# Designing a minibinder for a Sphingobium DUF6894 protein

The target is a DUF6894 domain-containing protein from Sphingobium sp. EP60837.

Target sequence: MPNGALCGWRLPIPKFNINIRTQSRISDTVPVHSDDHTALRIELARFVGELLKDHADLIWVDEDWQIDVSDETGLILYVLNITAMKTAATASIP

Starting binder: SVMDKTAEAIEKVLDEAKIDYELRRVEDKDGDIIQLAVFSNRGQWIFTLTDKETGEISLNQNAKNATMSVTKDGDLVTITLTVDGKEYTASLN

All structures and binding effects described here are computed predictions, and none has been measured.

## The binder's first strands and the loop that follows

Round 1 puts R24E and Q35V into the starting binder, and predicted affinity falls sharply. Binder R24 hydrogen-bonds to the backbone of target G74, despite lying near the like charge of target R21. Binder Q35 rests against target L75 and I76 and bonds to the I76 backbone, which a valine side chain cannot do. The variant has no reliable bound model, so the baseline, meaning the best design so far, remains the starting binder.

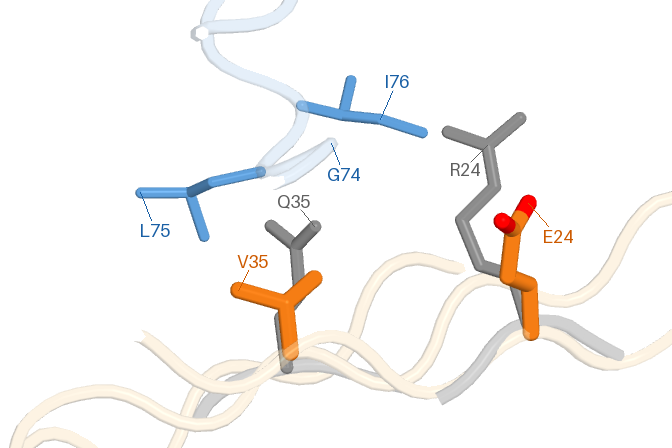
R24E and Q35V overlaid on the earlier pose near target G74, L75 and I76, with old side chains gray, new ones orange and target residues blue. The close-ups each come from a single predicted structure, whose polar contacts are dashed; the text counts only contacts that most of the models share.

Round 2, with E27F and W45L, gives a poorer predicted binder. Position 27 only grazes target T73 with either side chain. Leucine 45 keeps the backbone hydrogen bond to target Q66 and reaches target I76, but binder I46 leaves target Q66 and V79, and binder E22 loses its salt bridge to target R21. The added contact apparently does not cover these losses.

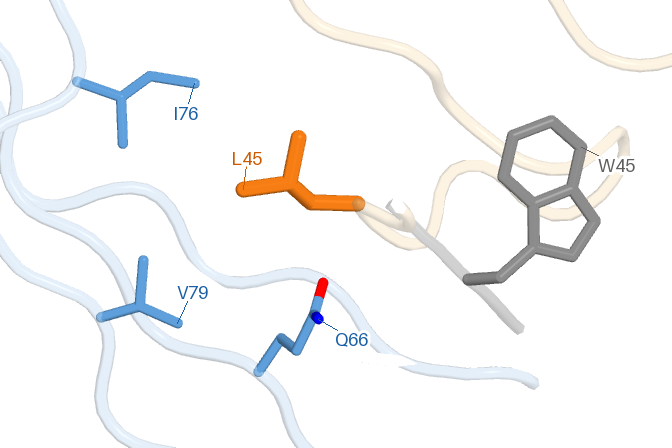
W45L near target Q66, I76 and V79, with the old binder overlaid on the new pose.

Round 3 combines Q44N and N62H, and predicted affinity rises. In the loop, Q44 simply lies against target D64. The shorter asparagine keeps that contact, bonds to the backbones of target R21 and D64, and takes over from binder W45 the backbone hydrogen bond to target Q66. On strand 4, histidine 62 stays against target N81 but switches its hydrogen bond from N81 to D64. These polar contacts plausibly outweigh the loss of binder K64's salt bridge to target D64 and binder R42's contact with target Q23. Both mutations enter the baseline, and their contributions cannot be separated.

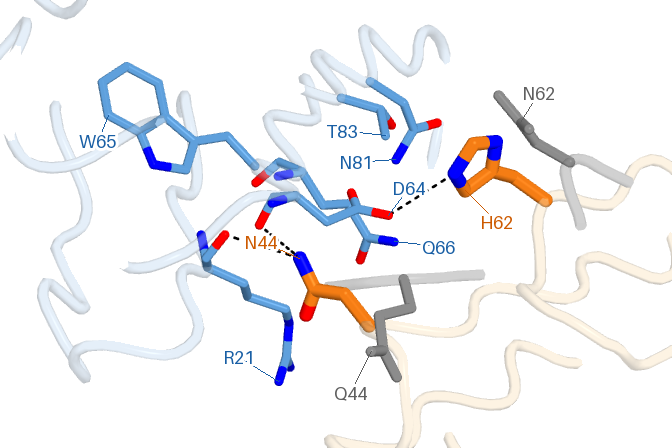
Q44N and N62H among target R21, D64, W65, Q66, N81 and T83.

In round 4, F39Y and H62V make predicted affinity much lower. Binder F39 spans target R21 and I76, whereas tyrosine touches only R21. Valine 62 still meets target N81 but has no polar group to offer target D64. Binder N44 also loses its bonds to the target R21 and D64 backbones, so much of the new polar network is undone. The baseline stands.

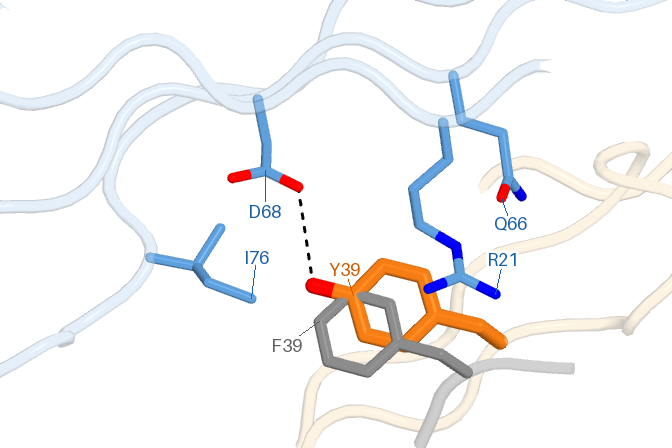
F39Y beside target R21, Q66, D68 and I76.

## The periphery and the surroundings of positions 44 and 46

Round 5 tries K18E and T89V, and predicted affinity is essentially unchanged. Neither loop position 18 nor position 89 on strand 7 makes lasting contact with the target, before or after, which probably explains the indifference. Neither mutation is kept.

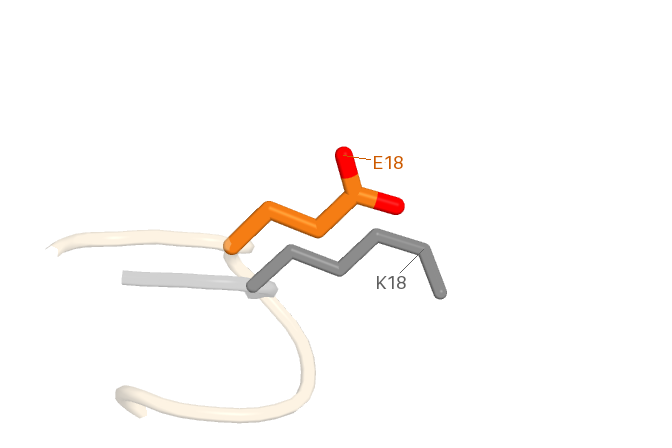
K18E, with no target residue near enough to draw.

For R24Q with N44F in round 6, the predicted effect is neutral. Glutamine 24 preserves the bond to the target G74 backbone without placing a positive charge near target R21. Phenylalanine 44 gives up the asparagine's hydrogen bonds and covers target Q66 and V79, while binder I46 moves from those residues to target I76. Gains and losses seem to balance, and the baseline does not change.

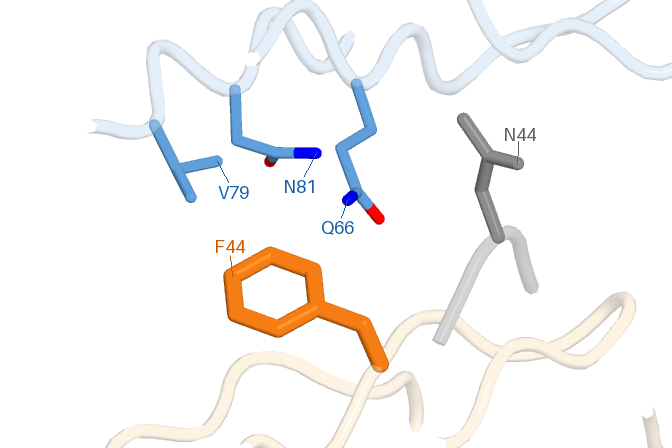
N44F near target Q66, V79 and N81, with the old binder overlaid on the new pose.

Round 7 introduces E22R and Q35E, and the variant is far inferior by the score. No dependable pose emerges. Arginine 22 would replace a salt bridge to target R21 with a like charge. Glutamate 35 would put a charge against nonpolar target L75 and I76, and it lacks glutamine's hydrogen-bond donor. Either could be responsible.

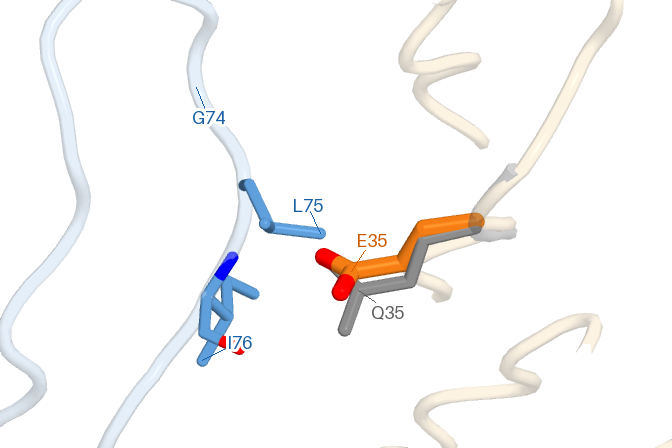
Q35E overlaid on the earlier pose beside target G74, L75 and I76.

With N41W and I46T in round 8, predicted affinity falls steeply. Binder N41 hardly reaches the target, while tryptophan spreads across target R21, T22, Q23 and Q66. On strand 3, threonine 46 keeps target V79 and bonds to target N81, but lets go of Q66. Binder N44 loses its hydrogen bonds to target R21, D64 and Q66, suggesting that a broad new contact is a poor trade for the loop's existing fit.

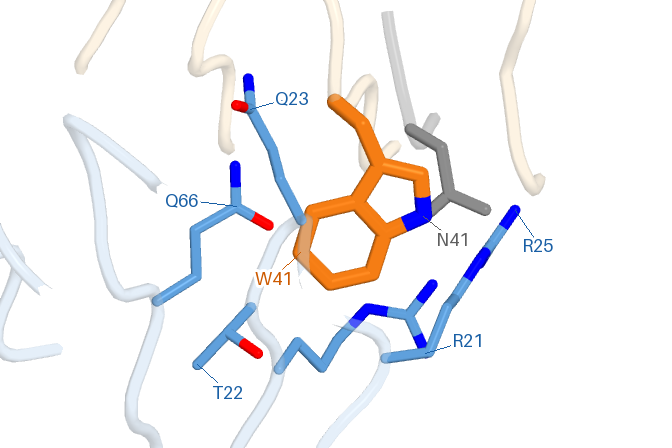
N41W against target R21, T22, Q23, R25 and Q66.

Round 9 pairs I34L with I46N and yields a much poorer predicted binder. Position 34 loses only a marginal touch on target L75. Asparagine 46 hydrogen-bonds to target Q66 in place of isoleucine's packing against Q66 and V79. The binder's E22 salt bridge and N44's bonds to the target R21 and D64 backbones also disappear. Together with round 8, this suggests that position 46 needs nonpolar bulk.

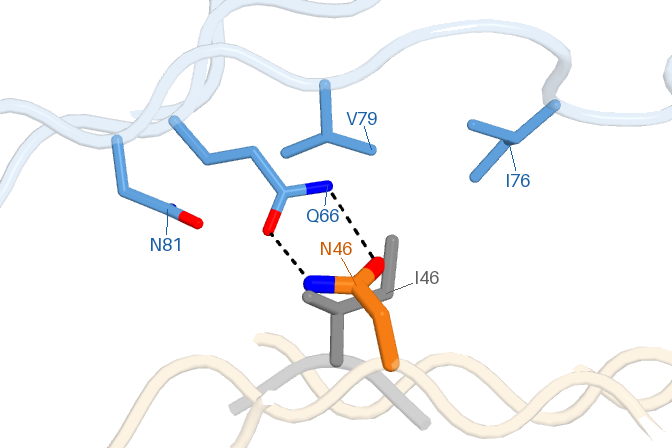
I46N near target Q66, I76, V79 and N81.

The predicted effect of R24M and N44Y in round 10 is negative. Tyrosine 44 covers target Q66 and V79, as phenylalanine did, and also bonds to target N81. Binder I46 again moves to target I76. Unlike glutamine in round 6, however, methionine 24 cannot keep the bond to the target G74 backbone. That may be the important difference, though the aromatic residue differs too.

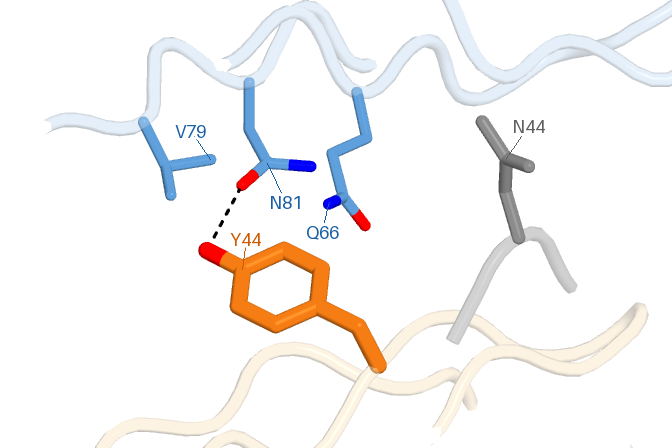
N44Y near target Q66, V79 and N81, with the old binder overlaid on the new pose.

Round 11 makes F39K and I46L, and predicted affinity is far lower, with no convincing complex. Lysine 39 would replace the ring lying on target R21 and I76 with a positive charge beside the arginine. Leucine 46 remains nonpolar but branches differently, which could alter the fit against target Q66 and V79. The baseline is still the round 3 design.

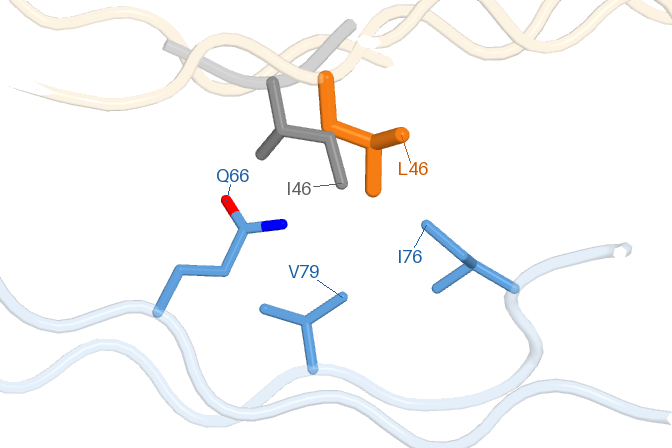
I46L beside target Q66, I76 and V79.

## The loop at positions 42 to 45 and the neighboring strands

Round 12 brings W45F and T89V, and the result is a better predicted binder. In the baseline, W45 only brushes target Q66, whereas F45 forms a backbone hydrogen bond to it. Binder R24 now packs against target G74, binder A37 meets target I76, and binder R42 pairs backbone to backbone with target Q23. In exchange, the binder loses the E22 salt bridge, F39's contact with target I76 and N44's bond to the target R21 backbone.

The smaller ring may let the loop settle differently. V89 makes no lasting target contact and was part of the neutral round 5 variant, so W45F is the likelier cause, although it is never tested alone. Both mutations join the baseline.

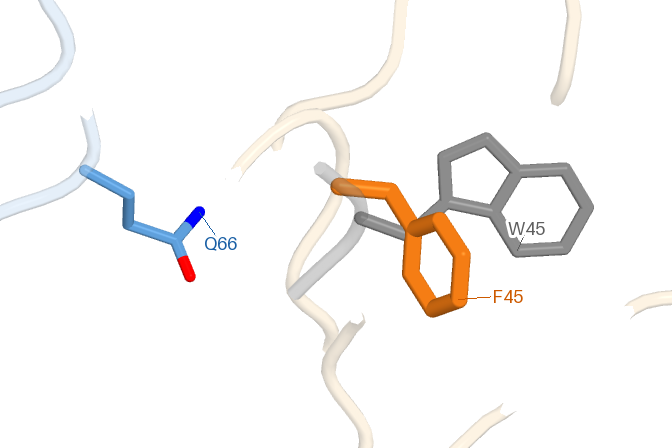
W45F beside target Q66.

In round 13, V26D and F45M cause predicted affinity to fall heavily. Binder V26 lies across target T73, G74 and L75. Aspartate loses T73 and brings a charge to a largely nonpolar patch, while methionine 45 has no stable target contact. The binder shifts, and its A37 and R42 contacts from round 12 are lost.

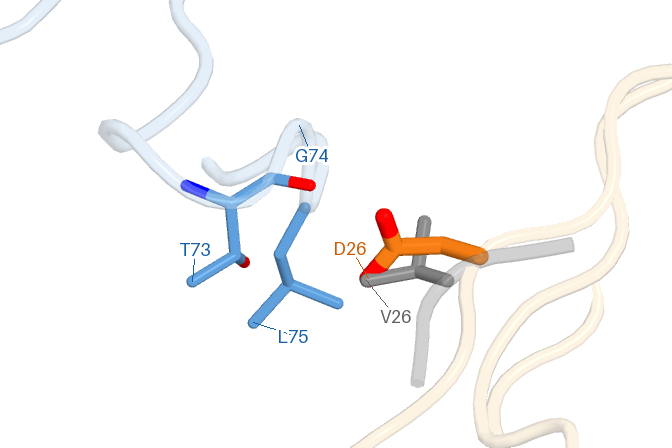
V26D against target T73, G74 and L75.

Round 14, with A37R and F39Y, is far inferior by the score, and the binder cannot be placed with confidence. Binder A37 sits directly against target I76, where a long, charged arginine probably has no room. Tyrosine adds a hydroxyl to the ring on target R21 and was also present in the round 4 decline, so it may share the blame.

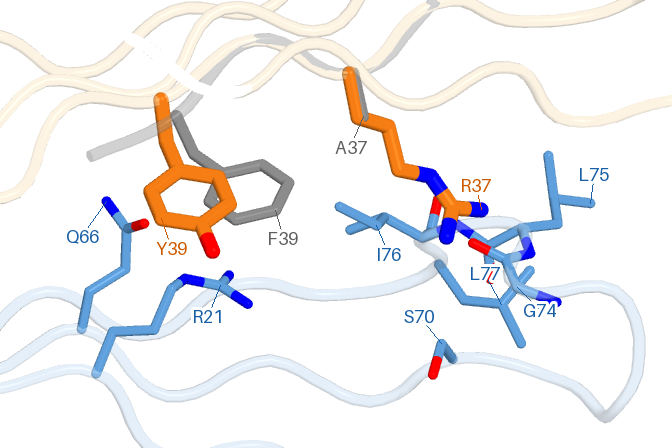
A37R and F39Y overlaid on the earlier pose near target R21, Q66, G74, L75 and I76.

Round 15 changes the loop with R42K and G43W, and predicted affinity is lower. Lysine 42 trades the backbone pairing with target Q23 for a salt bridge to target E63 and contact with target D64. Tryptophan replaces a glycine that lightly touches the target around R21 and D64, and bonds through its backbone to target Q66. The pose moves, perhaps to make room, separating binder R24 from target G74 and binder A37 from target I76.

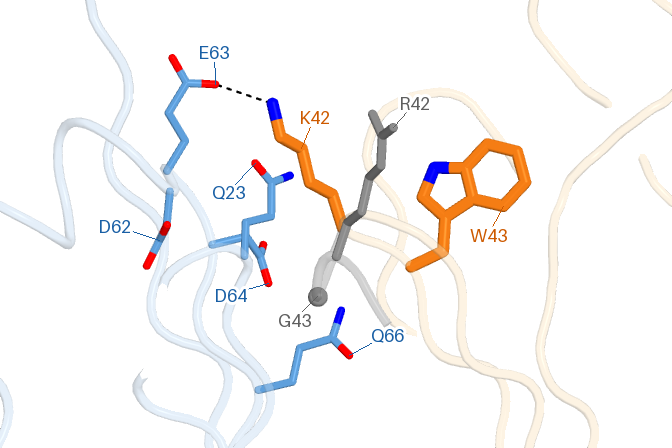
R42K and G43W near target Q23, E63, D64 and Q66, with the old binder overlaid on the new pose.

For R24T with F45L in round 16, the predicted effect is strongly negative. Threonine 24 loses all steady contact, presumably being too short to reach target G74. Leucine 45 keeps the backbone bond to target Q66 and touches target I76, as in round 2. Yet the binder shifts, pulling its A37 from target I76, R42 from target Q23 and I46 from target Q66.

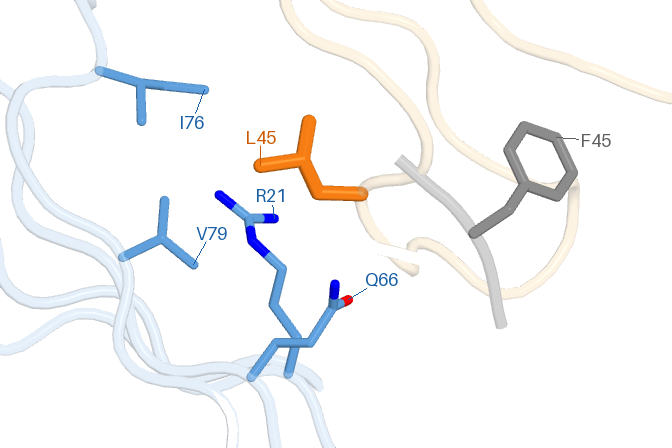
F45L near target R21, Q66, I76 and V79, with the old binder overlaid on the new pose.

Round 17 tests F39E and H62Q, and predicted affinity falls a long way. Locally, both look attractive: glutamate 39 forms a salt bridge with target R21, and glutamine 62 adds hydrogen bonds to target N81 and T83. But the pose changes, costing the packing of binder R24 and A37 and the backbone pairing of binder R42. Exposed polar bonds compete with water and may be worth less than the fit they displace.

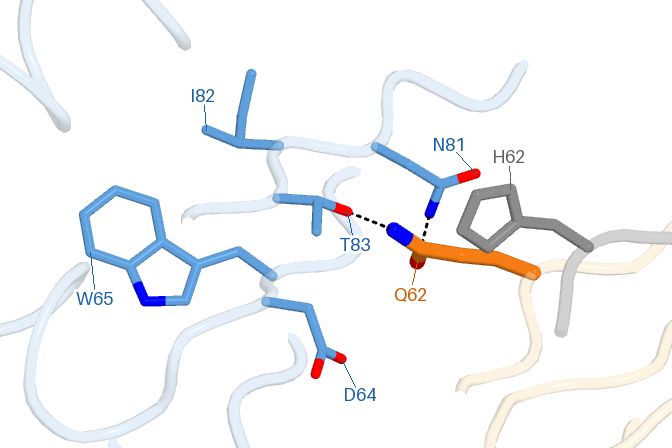
H62Q near target D64, W65, N81, I82 and T83.

Q35M and A37V in round 18 give a much poorer predicted binder, without a trustworthy pose. Methionine cannot reproduce glutamine's side-chain bond to the target I76 backbone, and valine may crowd I76 where alanine fits. More hydrophobic surface does not appear to be enough on this patch.

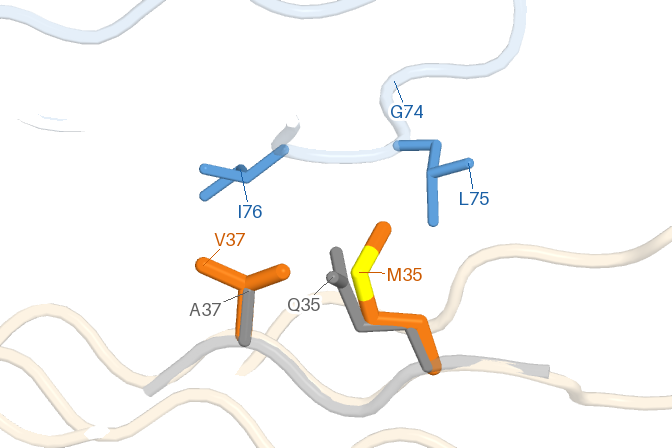
Q35M and A37V overlaid on the earlier pose beside target G74, L75 and I76.

Round 19 combines R42D with F45M, and predicted affinity is again far lower. The replaced residues bond to target Q23 and Q66 through their backbones, which any of these side chains could in principle allow. With no reliable pose, the contacts do not explain the decline, though a change in loop shape is possible. The baseline is retained.

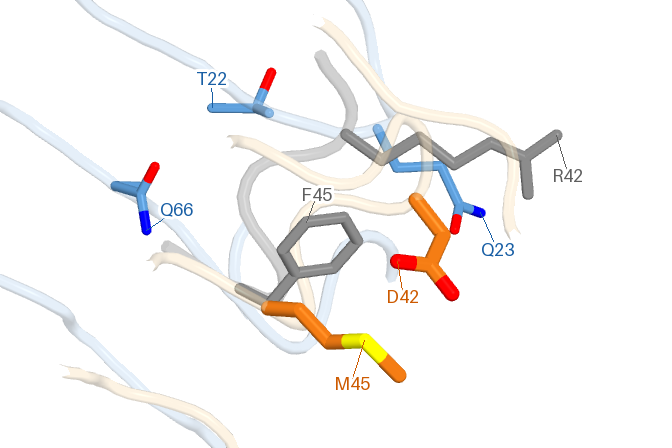
R42D and F45M overlaid on the earlier pose near target T22, Q23 and Q66.

## The whole interface

The best design is the round 12 baseline, carrying Q44N, W45F, N62H and T89V. Its predicted affinity is much higher than that of the starting binder, and its interface is modelled with confidence.

Final binder: SVMDKTAEAIEKVLDEAKIDYELRRVEDKDGDIIQLAVFSNRGNFIFTLTDKETGEISLNQHAKNATMSVTKDGDLVTITLTVDGKEYVASLN

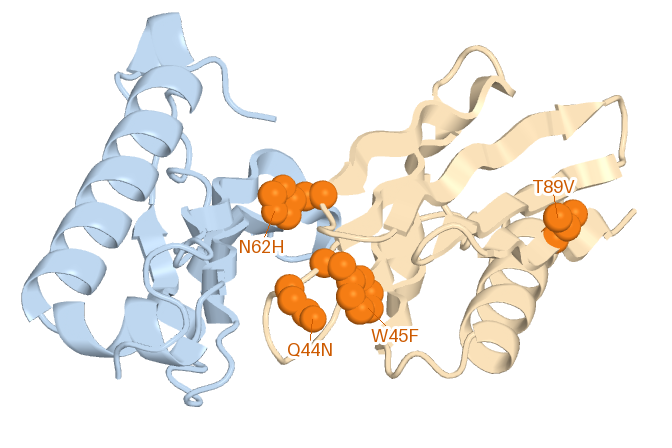
The final complex, with the target pale blue, the binder pale orange and side chains that differ from the start shown as orange spheres.

Because the mutations come in pairs, preferences at single positions are inferences. Along target T73 to I76, the predictions favor close packing combined with hydrogen bonds to the target backbone. That means a long donor at binder position 24 (arginine, or possibly glutamine), nonpolar valine at 26, a neutral amide at 35 and small alanine at 37. Every variant that replaces Q35 lacks a reliable pose.

Elsewhere, the predictions favor binder F39 against target R21, I46 against target Q66 and V79, and H62 against target N81. The loop does best with R42, G43, N44 and F45, using its backbone to engage target Q23 and Q66 while N44 rests on target D64. The salt bridge from binder E22 appears dispensable.

The predictions disfavor new charges at binder positions 26, 35, 37 and 39, polar residues at 46, tryptophan at 41 or 43, and leucine or methionine at 45. An extra salt bridge or hydrogen bond is not expected to help if it pulls the binder away from target G74, I76 and Q23.